# Side-chain edits in a minibinder against a DUF523 domain-containing protein

The target is a DUF523 domain-containing protein from Gammaproteobacteria.

Target sequence: MKKENYQLLISACLFGERVRYDAKLNKLEHTLLQQWINEDIVLPVCPEVIGGLPTPRAPAEIMTNGTIQTVQQEDVSEAFHRGAQKTLAIALKHGIKIAILTERSPSCGSSNIYNGEFSNTLIEGQGITTQLLRNNGILVFNQFQLEEVQKHLSFSQKLP

Starting minibinder sequence: DEAVIAAGRRASRDEAINELGFERPPFDIVVDGFDEYGVLNITLVVYNDGGDRDPDDVTEIPIFIAVKPDDDNTAYPVVQPTVRIITIRR

This is the structural model for those sequences.
């Protein structure tokens, strides 16, 4: 029986799953990620999908009042928070302390998010899932920081 | 298994009372089961008009439970309401 040894939670779209709001693929091509996948230490999760949002779906941004709304002004805050909470529970269940989440997403953005005006304008900020994970002691990196992730991985306390 | 589900139900009742403050009104605890990630999913059903228990006038609060062996002493700095860890004997 295969023993679970997950050390990394990754946004499912970066893993190659078709879960983006626009249903496009966004598989991350990187030798470190491929190495980690081959080691069976990567657990893919899409917070928006496990929170109950369909694929495809309308694009959403975080509003200044803190709600999350689609471009059609549909309030999707509950789905985003449910997905964030479930993502945290998954990380806790598997003892995962490091996540790689897609930058700029209203759920997963680690440093930058869109400003809530649907104007392609980035501001400093964190997605809902990123905020929750960081508040609970989980390190969150984006797809551009895989070398930093490697520094933080505890390959059995610095195996070999 | 029934012992793990019973533990999850107890933790959810404790969450409802002690962390979320639902001494009243009445609530029901619905065990939805384990998901594909191994997390126990529970729905706390709070009846908005109290004792009438109108199923069409409820607030549903998800509770997610990470069920871990009792020899796992991994610490996390903040306990998040509605996300709980319970331990079970191996």
């Amino acid at each position: 029986m295969k023993k679970e040894n997950y050390q990394l939670l990754i946004s499912a779209c970066l893993f190659g799953e078709r879960v983006r709001y626009d249903a496009k693929l966004n598989k991350l091509e990187h030798t470190l990620l491929q190495q980690w996948i081959n080691e069976d230490i990567v657990l893919p999760v899409c917070p928006e999908v496990i929170g109950g949002l369909p694929t495809p779906r309308a694009p959403a941004e975080i509003m200044t009042n803190g709600t999350i709304q689609t471009v059609q002004q549909e309030d999707v805050s509950e789905a985003f928070h449910r997905g964030a909470q479930k993502t945290l529970a998954i990380a806790l269940k598997h003892g995962i302390k490091i996540a790689i989440l897609t930058e700029r997403s209203p759920s997963c953005g680690s440093s930058n998010i869109y400003n809530g005006e649907f104007s392609n304008t980035l501001i400093e900020g964190q997605g809902i899932t990123t905020q929750l994970l960081r508040n609970n002691g989980i390190l969150v990196f984006n797809q551009f920081q895989l070398e930093e992730v490697q520094k933080h991985l505890s390959f059995s306390q610095k195996l070999p | 298994d029934e012992a793990v589900i019973a533990a999850g139900r107890r933790a959810s009742r404790d969450e409802a009372i002690n962390e979320l403050g639902f001494e009243r009104p009445p609530f029901d605890i619905v065990v939805d089961g384990f998901d594909e990630y191994g997390v126990l999913n529970i729905t706390l059903v709070v009846y908005n008009d109290g004792g009438d228990r109108d199923p069409d006038d409820v607030t549903e609060i998800p509770i997610f439970i990470a069920v871990k062996p009792d020899d796992d002493n991994t610490a996390y700095p903040v306990v998040q309401p509605t996300v709980r860890i319970i331990t079970i004997r191996r």

All structures here are computed, and each outcome is a prediction scored at the binding interface rather than a measurement.

(1) With the starting design as the reference, the first mutant has asparagine in place of Arg84, a binder strand residue with no lasting target contact. The edit is predicted to destabilize the complex greatly. Asn84 makes no steady contact either, but the hydrogen bonds from binder Lys68 and Tyr76 to the backbone of target Leu92, Lys93 and Ile96 disappear, suggesting an indirect effect.

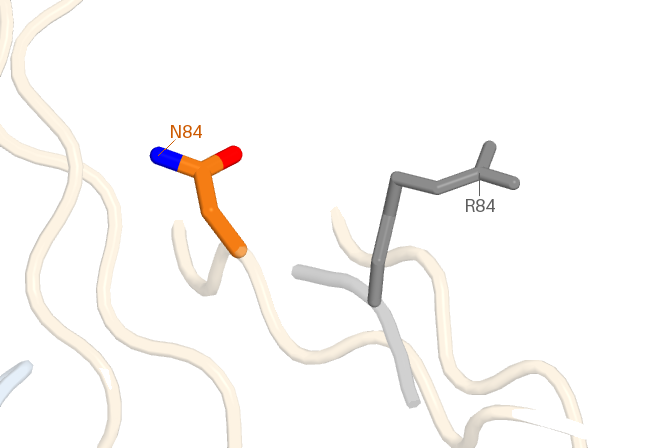
Asparagine in place of Arg84, with no target residue near enough to draw; close-ups show old side chains in gray, new ones in orange and target residues in blue. Only one of the repeated predictions is pictured each time, with dashes for its possible hydrogen bonds; the description keeps to bonds found in a majority of the models.

(2) The binder receives asparagine in place of Pro81, a loop residue that does not regularly touch the target. This mutant is far inferior by the score, and its placement on the target is uncertain. Proline may help by stiffening the loop, though the contacts offer no explanation.

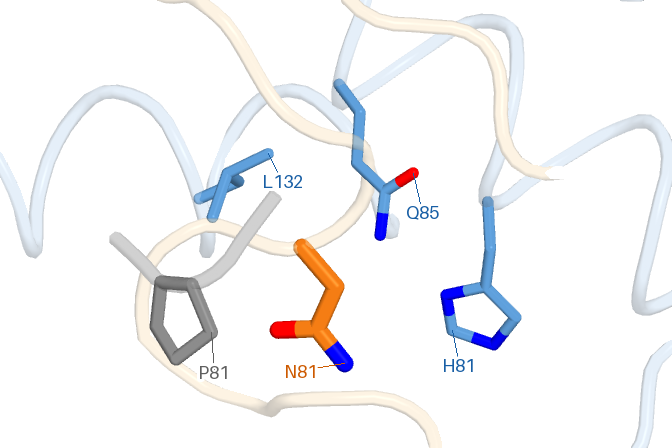
Asparagine in place of Pro81, with target His81, Gln85 and Leu132.

(3) Asparagine in place of Pro81 is combined with glutamate in place of Pro26 and threonine in place of Ile85. Neither loop proline has a steady contact, while Ile85, on a binder strand, lies against target Leu92. The combination is predicted to destabilize the complex severely. No reliable binding geometry emerges, and the edits' effects cannot be separated.

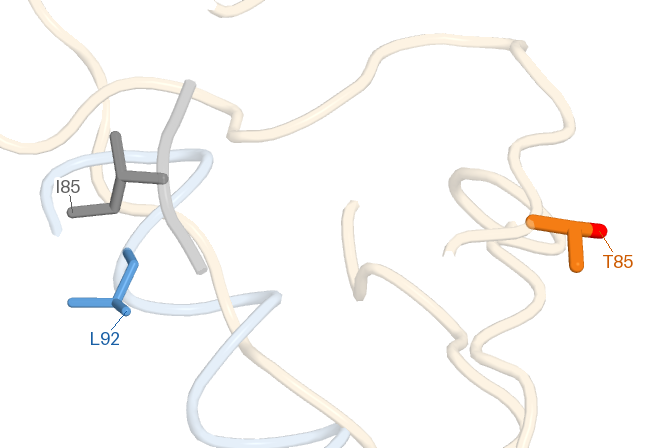
Threonine in place of Ile85, with target Leu92.

(4) This mutant has isoleucine in place of Pro77, asparagine in place of Pro81 and threonine in place of Ile85. In the reference, strand residue Pro77 rests on target Asn136 and Gly137, Ile85 meets target Leu92, and Pro81 has no regular partner. Together the edits are predicted to stabilize the complex, and the mutant becomes the reference.

Ile77 and Thr85 make no steady contact, but Asn81 touches target Leu132 and forms a backbone hydrogen bond with target Gln85. Binder Val78 settles onto target Gln85, Leu88 and Ala89. In exchange, binder Ala66 and Lys68 lose interactions with target Leu92, and binder Tyr37 its hydrogen bond to target His94. The gain may reflect a reseating of the binder along the target helix that carries Gln85 to Ala89. No single edit can be credited, and Asn81 fares poorly in both earlier settings.

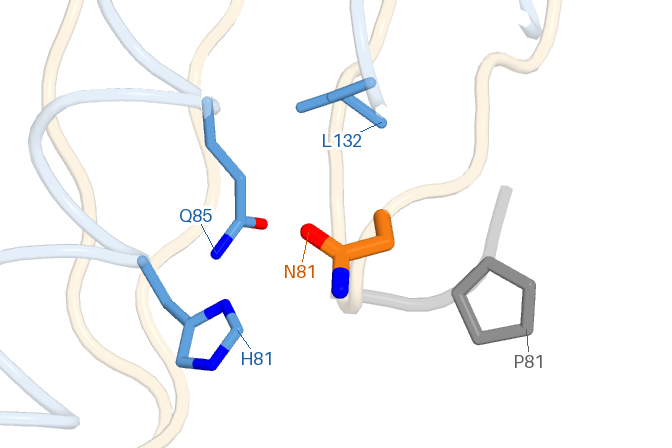
Asparagine in place of Pro81, alongside target His81, Gln85 and Leu132.

(5) Three binder strands are edited, with proline in place of Asp35, tyrosine in place of Asn41 and isoleucine in place of Phe64. All three original residues meet target Lys86: Asp35 through a salt bridge, Asn41 only lightly, and Phe64 by packing that extends to target Gln85. By the score, the mutant is greatly inferior. Its pose is unresolved, but removing the charge partner and aromatic cover of that lysine, or disrupting a strand with proline, could be responsible.

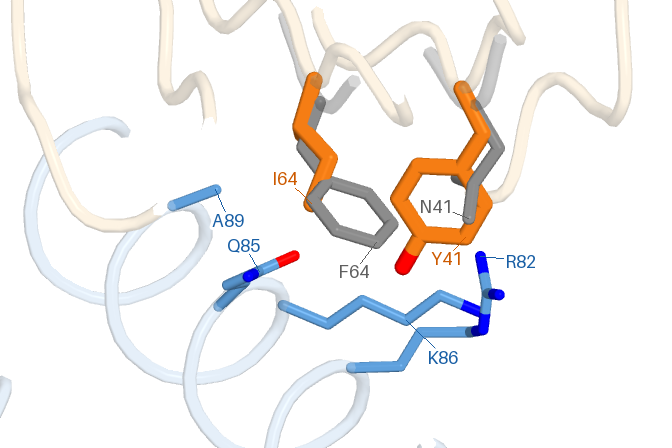
Isoleucine in place of Phe64 and tyrosine in place of Asn41, with target Arg82, Gln85, Lys86 and Ala89.

(6) The edit is phenylalanine in place of Val39, a binder strand residue seated against Ala89 and Ile90 of the target helix. It is predicted to destabilize the complex strongly, leaving no dependable pose. The ring is probably too large for the space between strand and helix.

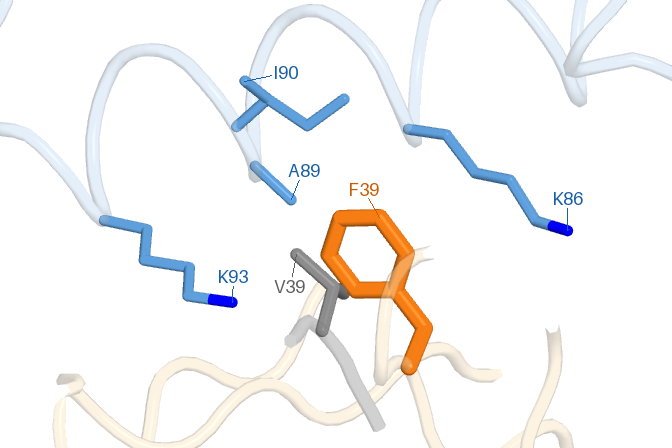
Phenylalanine in place of Val39, with target Lys86, Ala89, Ile90 and Lys93.

(7) The binder takes phenylalanine in place of Ala66, glutamine in place of Lys68 and aspartate in place of Val78. Strand residue Ala66 touches target Ala89 and Lys93, loop residue Lys68 also meets Lys93, and Val78 covers target Gln85, Leu88 and Ala89. The result is far inferior by the score. The model cannot place the binder with confidence; crowding at position 66 and a charge against nonpolar surface at 78 are both plausible causes.

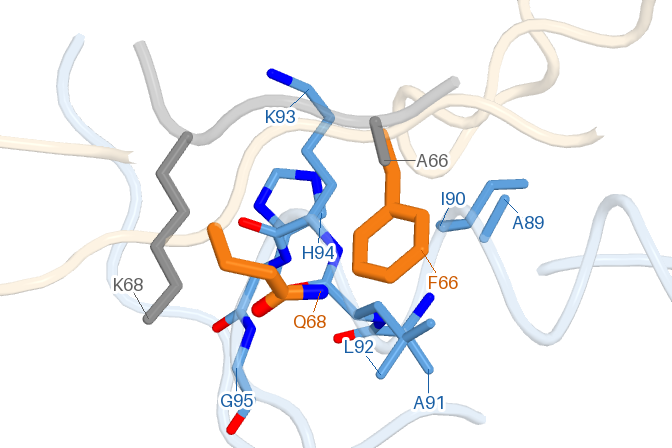
Phenylalanine in place of Ala66 and glutamine in place of Lys68, with target residues Ala89 through Gly95.

(8) This mutant carries valine in place of Tyr76, leucine in place of Val78 and histidine in place of Gln80. On the binder strand, Tyr76 contacts target Leu92 and Val78 contacts target Gln85, Leu88 and Ala89; Gln80, in the following loop, has a backbone hydrogen bond with that Gln85. The score is essentially unchanged, and the reference stays. Val76 still meets Leu92, Leu78 retains Gln85 and Leu88, and His80 keeps the hydrogen bond, although binder Asn81 and Val83 give up interactions. This strand appears to accept varied hydrophobic side chains.

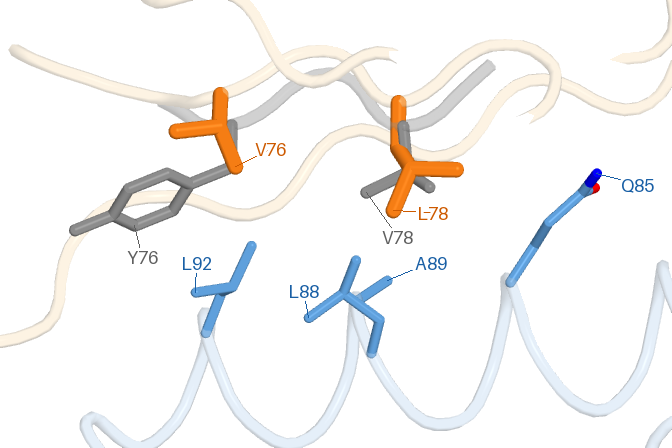
Leucine in place of Val78 and valine in place of Tyr76, with target Gln85, Leu88, Ala89 and Leu92.

(9) The edits are isoleucine in place of Tyr37, isoleucine in place of Val39 and phenylalanine in place of Tyr76. From a binder loop, Tyr37 reaches a hydrophobic patch of target Leu43, Val45, Ile50 and Ile90. Val39 meets target Ala89 and Ile90, and Tyr76 meets target Leu92. The set is predicted to destabilize the complex. Ile39 and Phe76 preserve their contacts, whereas Ile37 falls short of Leu43 and Val45. Binder Pro62 also leaves target Arg82, and the backbone hydrogen bonds to target Gln85 vanish. Poorer coverage of the patch is a likely contributor, though not isolated here.

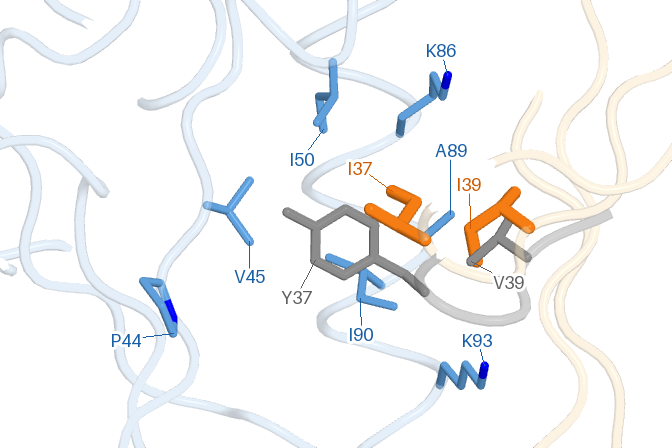
Isoleucine in place of both Tyr37 and Val39, with target residues including Val45, Ile50, Ala89 and Ile90.

(10) The binder has asparagine in place of Asp35, alanine in place of Val39 and aspartate in place of Ala66. Asp35 pairs with target Lys86, while Val39 and Ala66 both contact target Ala89, along with Ile90 and Lys93 respectively. This mutant proves much inferior by the score and yields no trustworthy pose. A neutralized salt bridge, reduced packing and a charge beside Ala89 could each contribute.

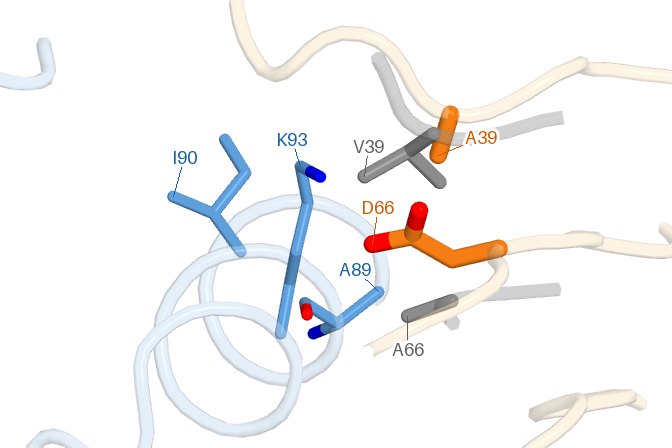
Aspartate in place of Ala66 and alanine in place of Val39, with target Ala89, Ile90 and Lys93.

(11) The edit is leucine in place of Val67, a binder strand residue that only grazes target Lys93. Predicted stability hardly moves, and the edit is not kept. Leu67 is equally peripheral, so its extra carbon seems to find little to pack against.

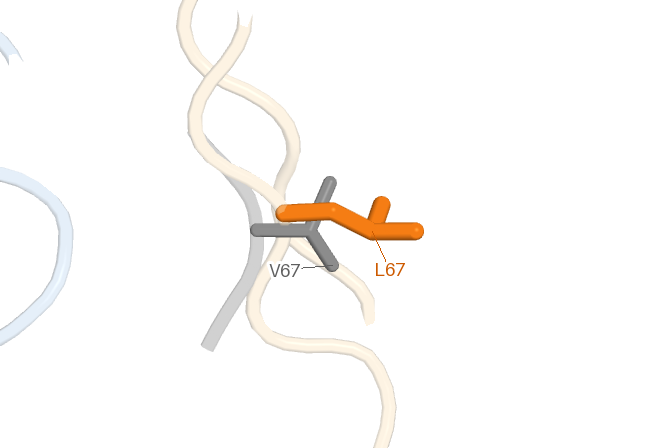
Leucine in place of Val67, with no target residue close enough to draw.

(12) The mutant has valine in place of Tyr37, the binder residue spanning target Leu43, Val45, Ile50 and Ile90. It is predicted to destabilize the complex substantially. Val37 touches only Ile90, which suggests that a short side chain leaves most of the patch uncovered.

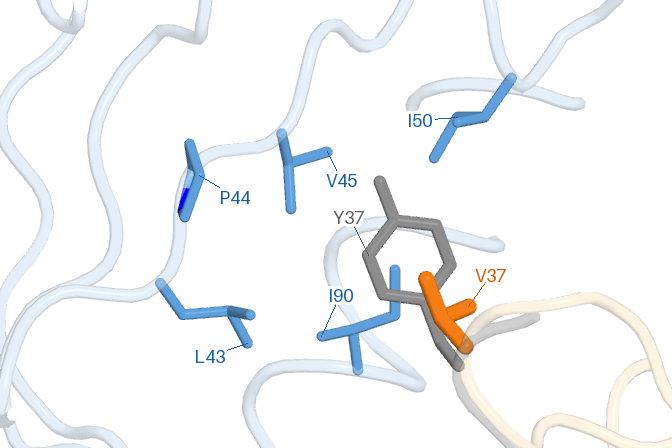
Valine in place of Tyr37, with target Leu43, Pro44, Val45, Ile50 and Ile90.

(13) Glutamate in place of Pro26 is tested alone, at a binder loop position lacking steady target contact. The mutant is superior by the score and becomes the reference. Glu26 has no regular partner either. Elsewhere, binder Phe64 gains target Ala89, Val78 loses target Leu88, and Gln80 and Asn81 lose their backbone hydrogen bonds to target Gln85. These shifts do not clearly explain the gain, and the same edit belongs to the low-scoring mutant 3, so its benefit may depend on context.

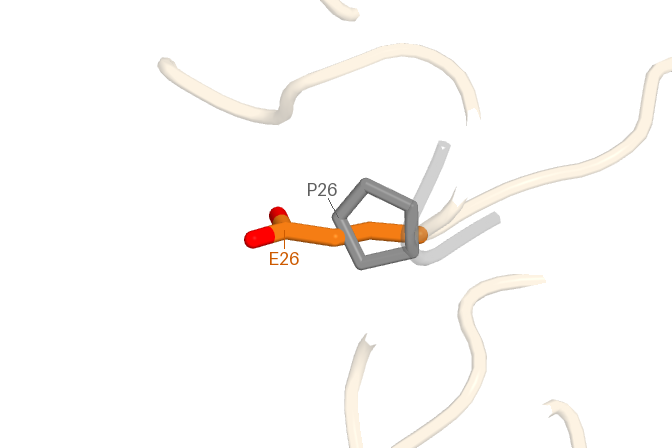
Glutamate in place of Pro26, with no target residue within drawing range.

(14) The binder carries tyrosine in place of Asn41, a strand residue in slight contact with target Lys86. The edit is predicted to destabilize the complex. Tyr41 merely brushes target Arg82, so it may add bulk without useful packing.

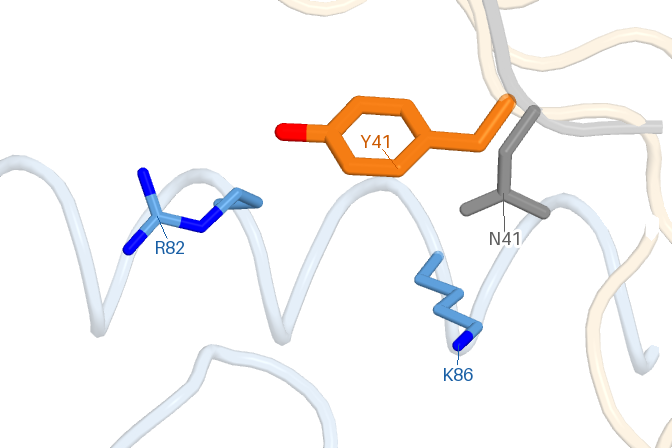
Tyrosine in place of Asn41, with target Arg82 and Lys86.

(15) This mutant has glutamate in place of Gly38, a binder strand residue at the edge of contact with target Lys93. It scores about level with the reference and is not adopted. Glu38 does form a salt bridge with Lys93, but the cost of desolvating the charges may cancel the benefit.

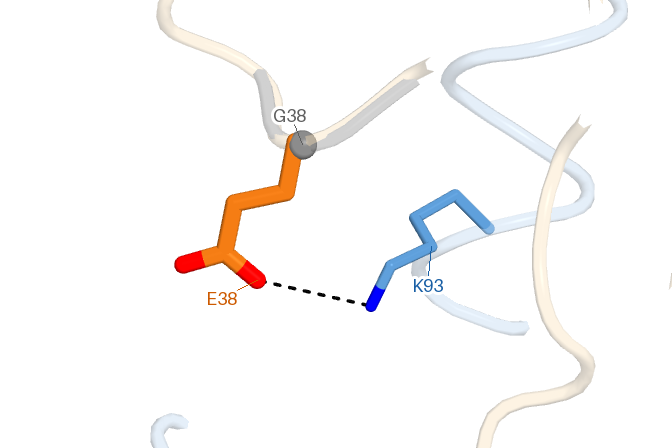
Glutamate in place of Gly38, with target Lys93.

(16) The edit is phenylalanine in place of Tyr37. In this reference, the binder tyrosine covers the hydrophobic patch and again has a backbone hydrogen bond with target His94. No appreciable change in stability is predicted, and tyrosine stays. Phe37 holds target Val45, Ile50 and Ile90 while losing Leu43 and the hydrogen bond, implying that the ring matters more than the hydroxyl.

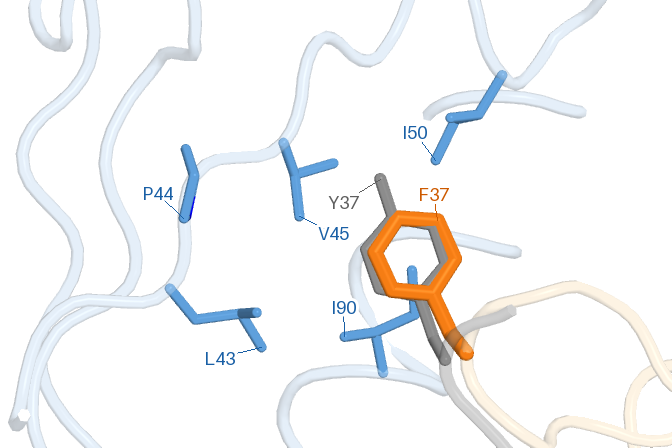
Phenylalanine in place of Tyr37, with target Leu43, Pro44, Val45, Ile50 and Ile90.

(17) Isoleucine in place of Val39 is tested by itself, where the binder valine now contacts target Ala89, Ile90 and Lys93. The score is comparable, and valine is retained. Ile39 keeps the same partners. Binder Gln80 regains its backbone hydrogen bond to target Gln85, while Tyr37 loses target Leu43 and Phe64 loses target Ala89. The site apparently has room for an added methylene, though not for a ring.

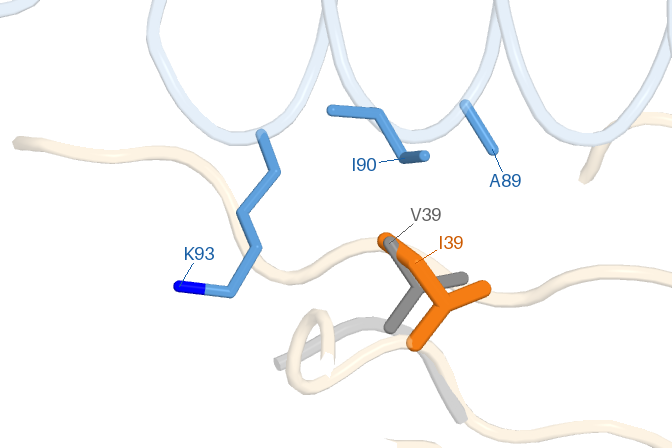
Isoleucine in place of Val39, with target Ala89, Ile90 and Lys93.

(18) The binder has tryptophan in place of Tyr37, which contacts target Leu43, Val45, Ile50 and Ile90 and hydrogen-bonds with His94. The edit is about neutral by the score and is not carried forward. Trp37 keeps Leu43, Ile90 and the backbone hydrogen bond, and trades Val45 and Ile50 for target Lys86. The larger ring seems to bury a different but similarly useful surface.

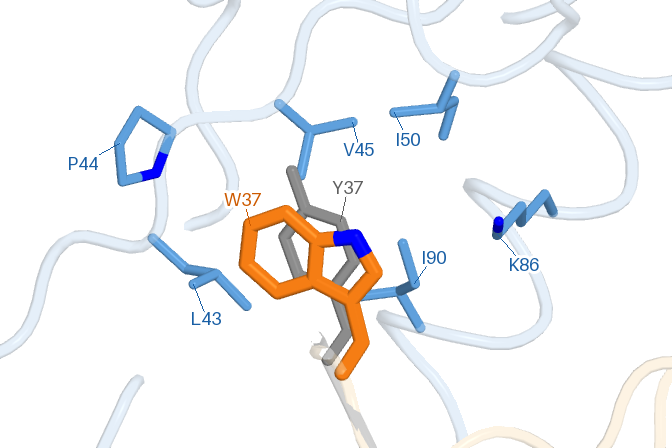
Tryptophan in place of Tyr37, with target Leu43, Pro44, Val45, Ile50, Lys86 and Ile90.

The best design overall is mutant 13, which carries Glu26, Ile77, Asn81 and Thr85. It is far superior to the starting design by the score, and its interface is predicted with confidence.

Final sequence: DEAVIAAGRRASRDEAINELGFERPEFDIVVDGFDEYGVLNITLVVYNDGGDRDPDDVTEIPIFIAVKPDDDNTAYIVVQNTVRTITIRR

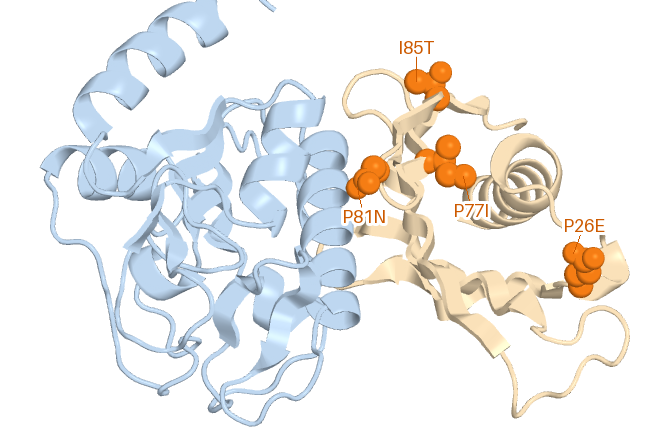
The whole final complex, with the target in pale blue, the binder in pale orange and side chains that differ from the start as orange spheres.

The predictions favor binder strands laid along the target helix from Arg82 to His94, with an aromatic residue at binder position 37 covering target Ile90 and the neighboring Leu43, Val45 and Ile50. Tyrosine, phenylalanine and tryptophan score alike there. Position 39 suits valine or isoleucine against target Ala89 and Ile90, and positions 76 and 78 accept different hydrophobic residues facing target Leu92 and the stretch from Gln85 to Ala89.

The modelled interface also uses binder Asp35 as the charge partner of target Lys86, Phe64 over target Gln85, Lys86 and Ala89, and the small Ala66 against target Ala89 and Lys93. These are altered only in combinations, all predicted to be strongly destabilizing, so keeping them is prudent although their individual importance is unresolved.

The predictions disfavor a short side chain at position 37, phenylalanine at 39, tyrosine at 41 and, less certainly, acidic residues facing target Ala89. An added salt bridge to target Lys93 brings no computed gain. Positions without steady contact, such as 26, 81 and 84, can still shift the score, so edits there are best judged in the context of the whole design.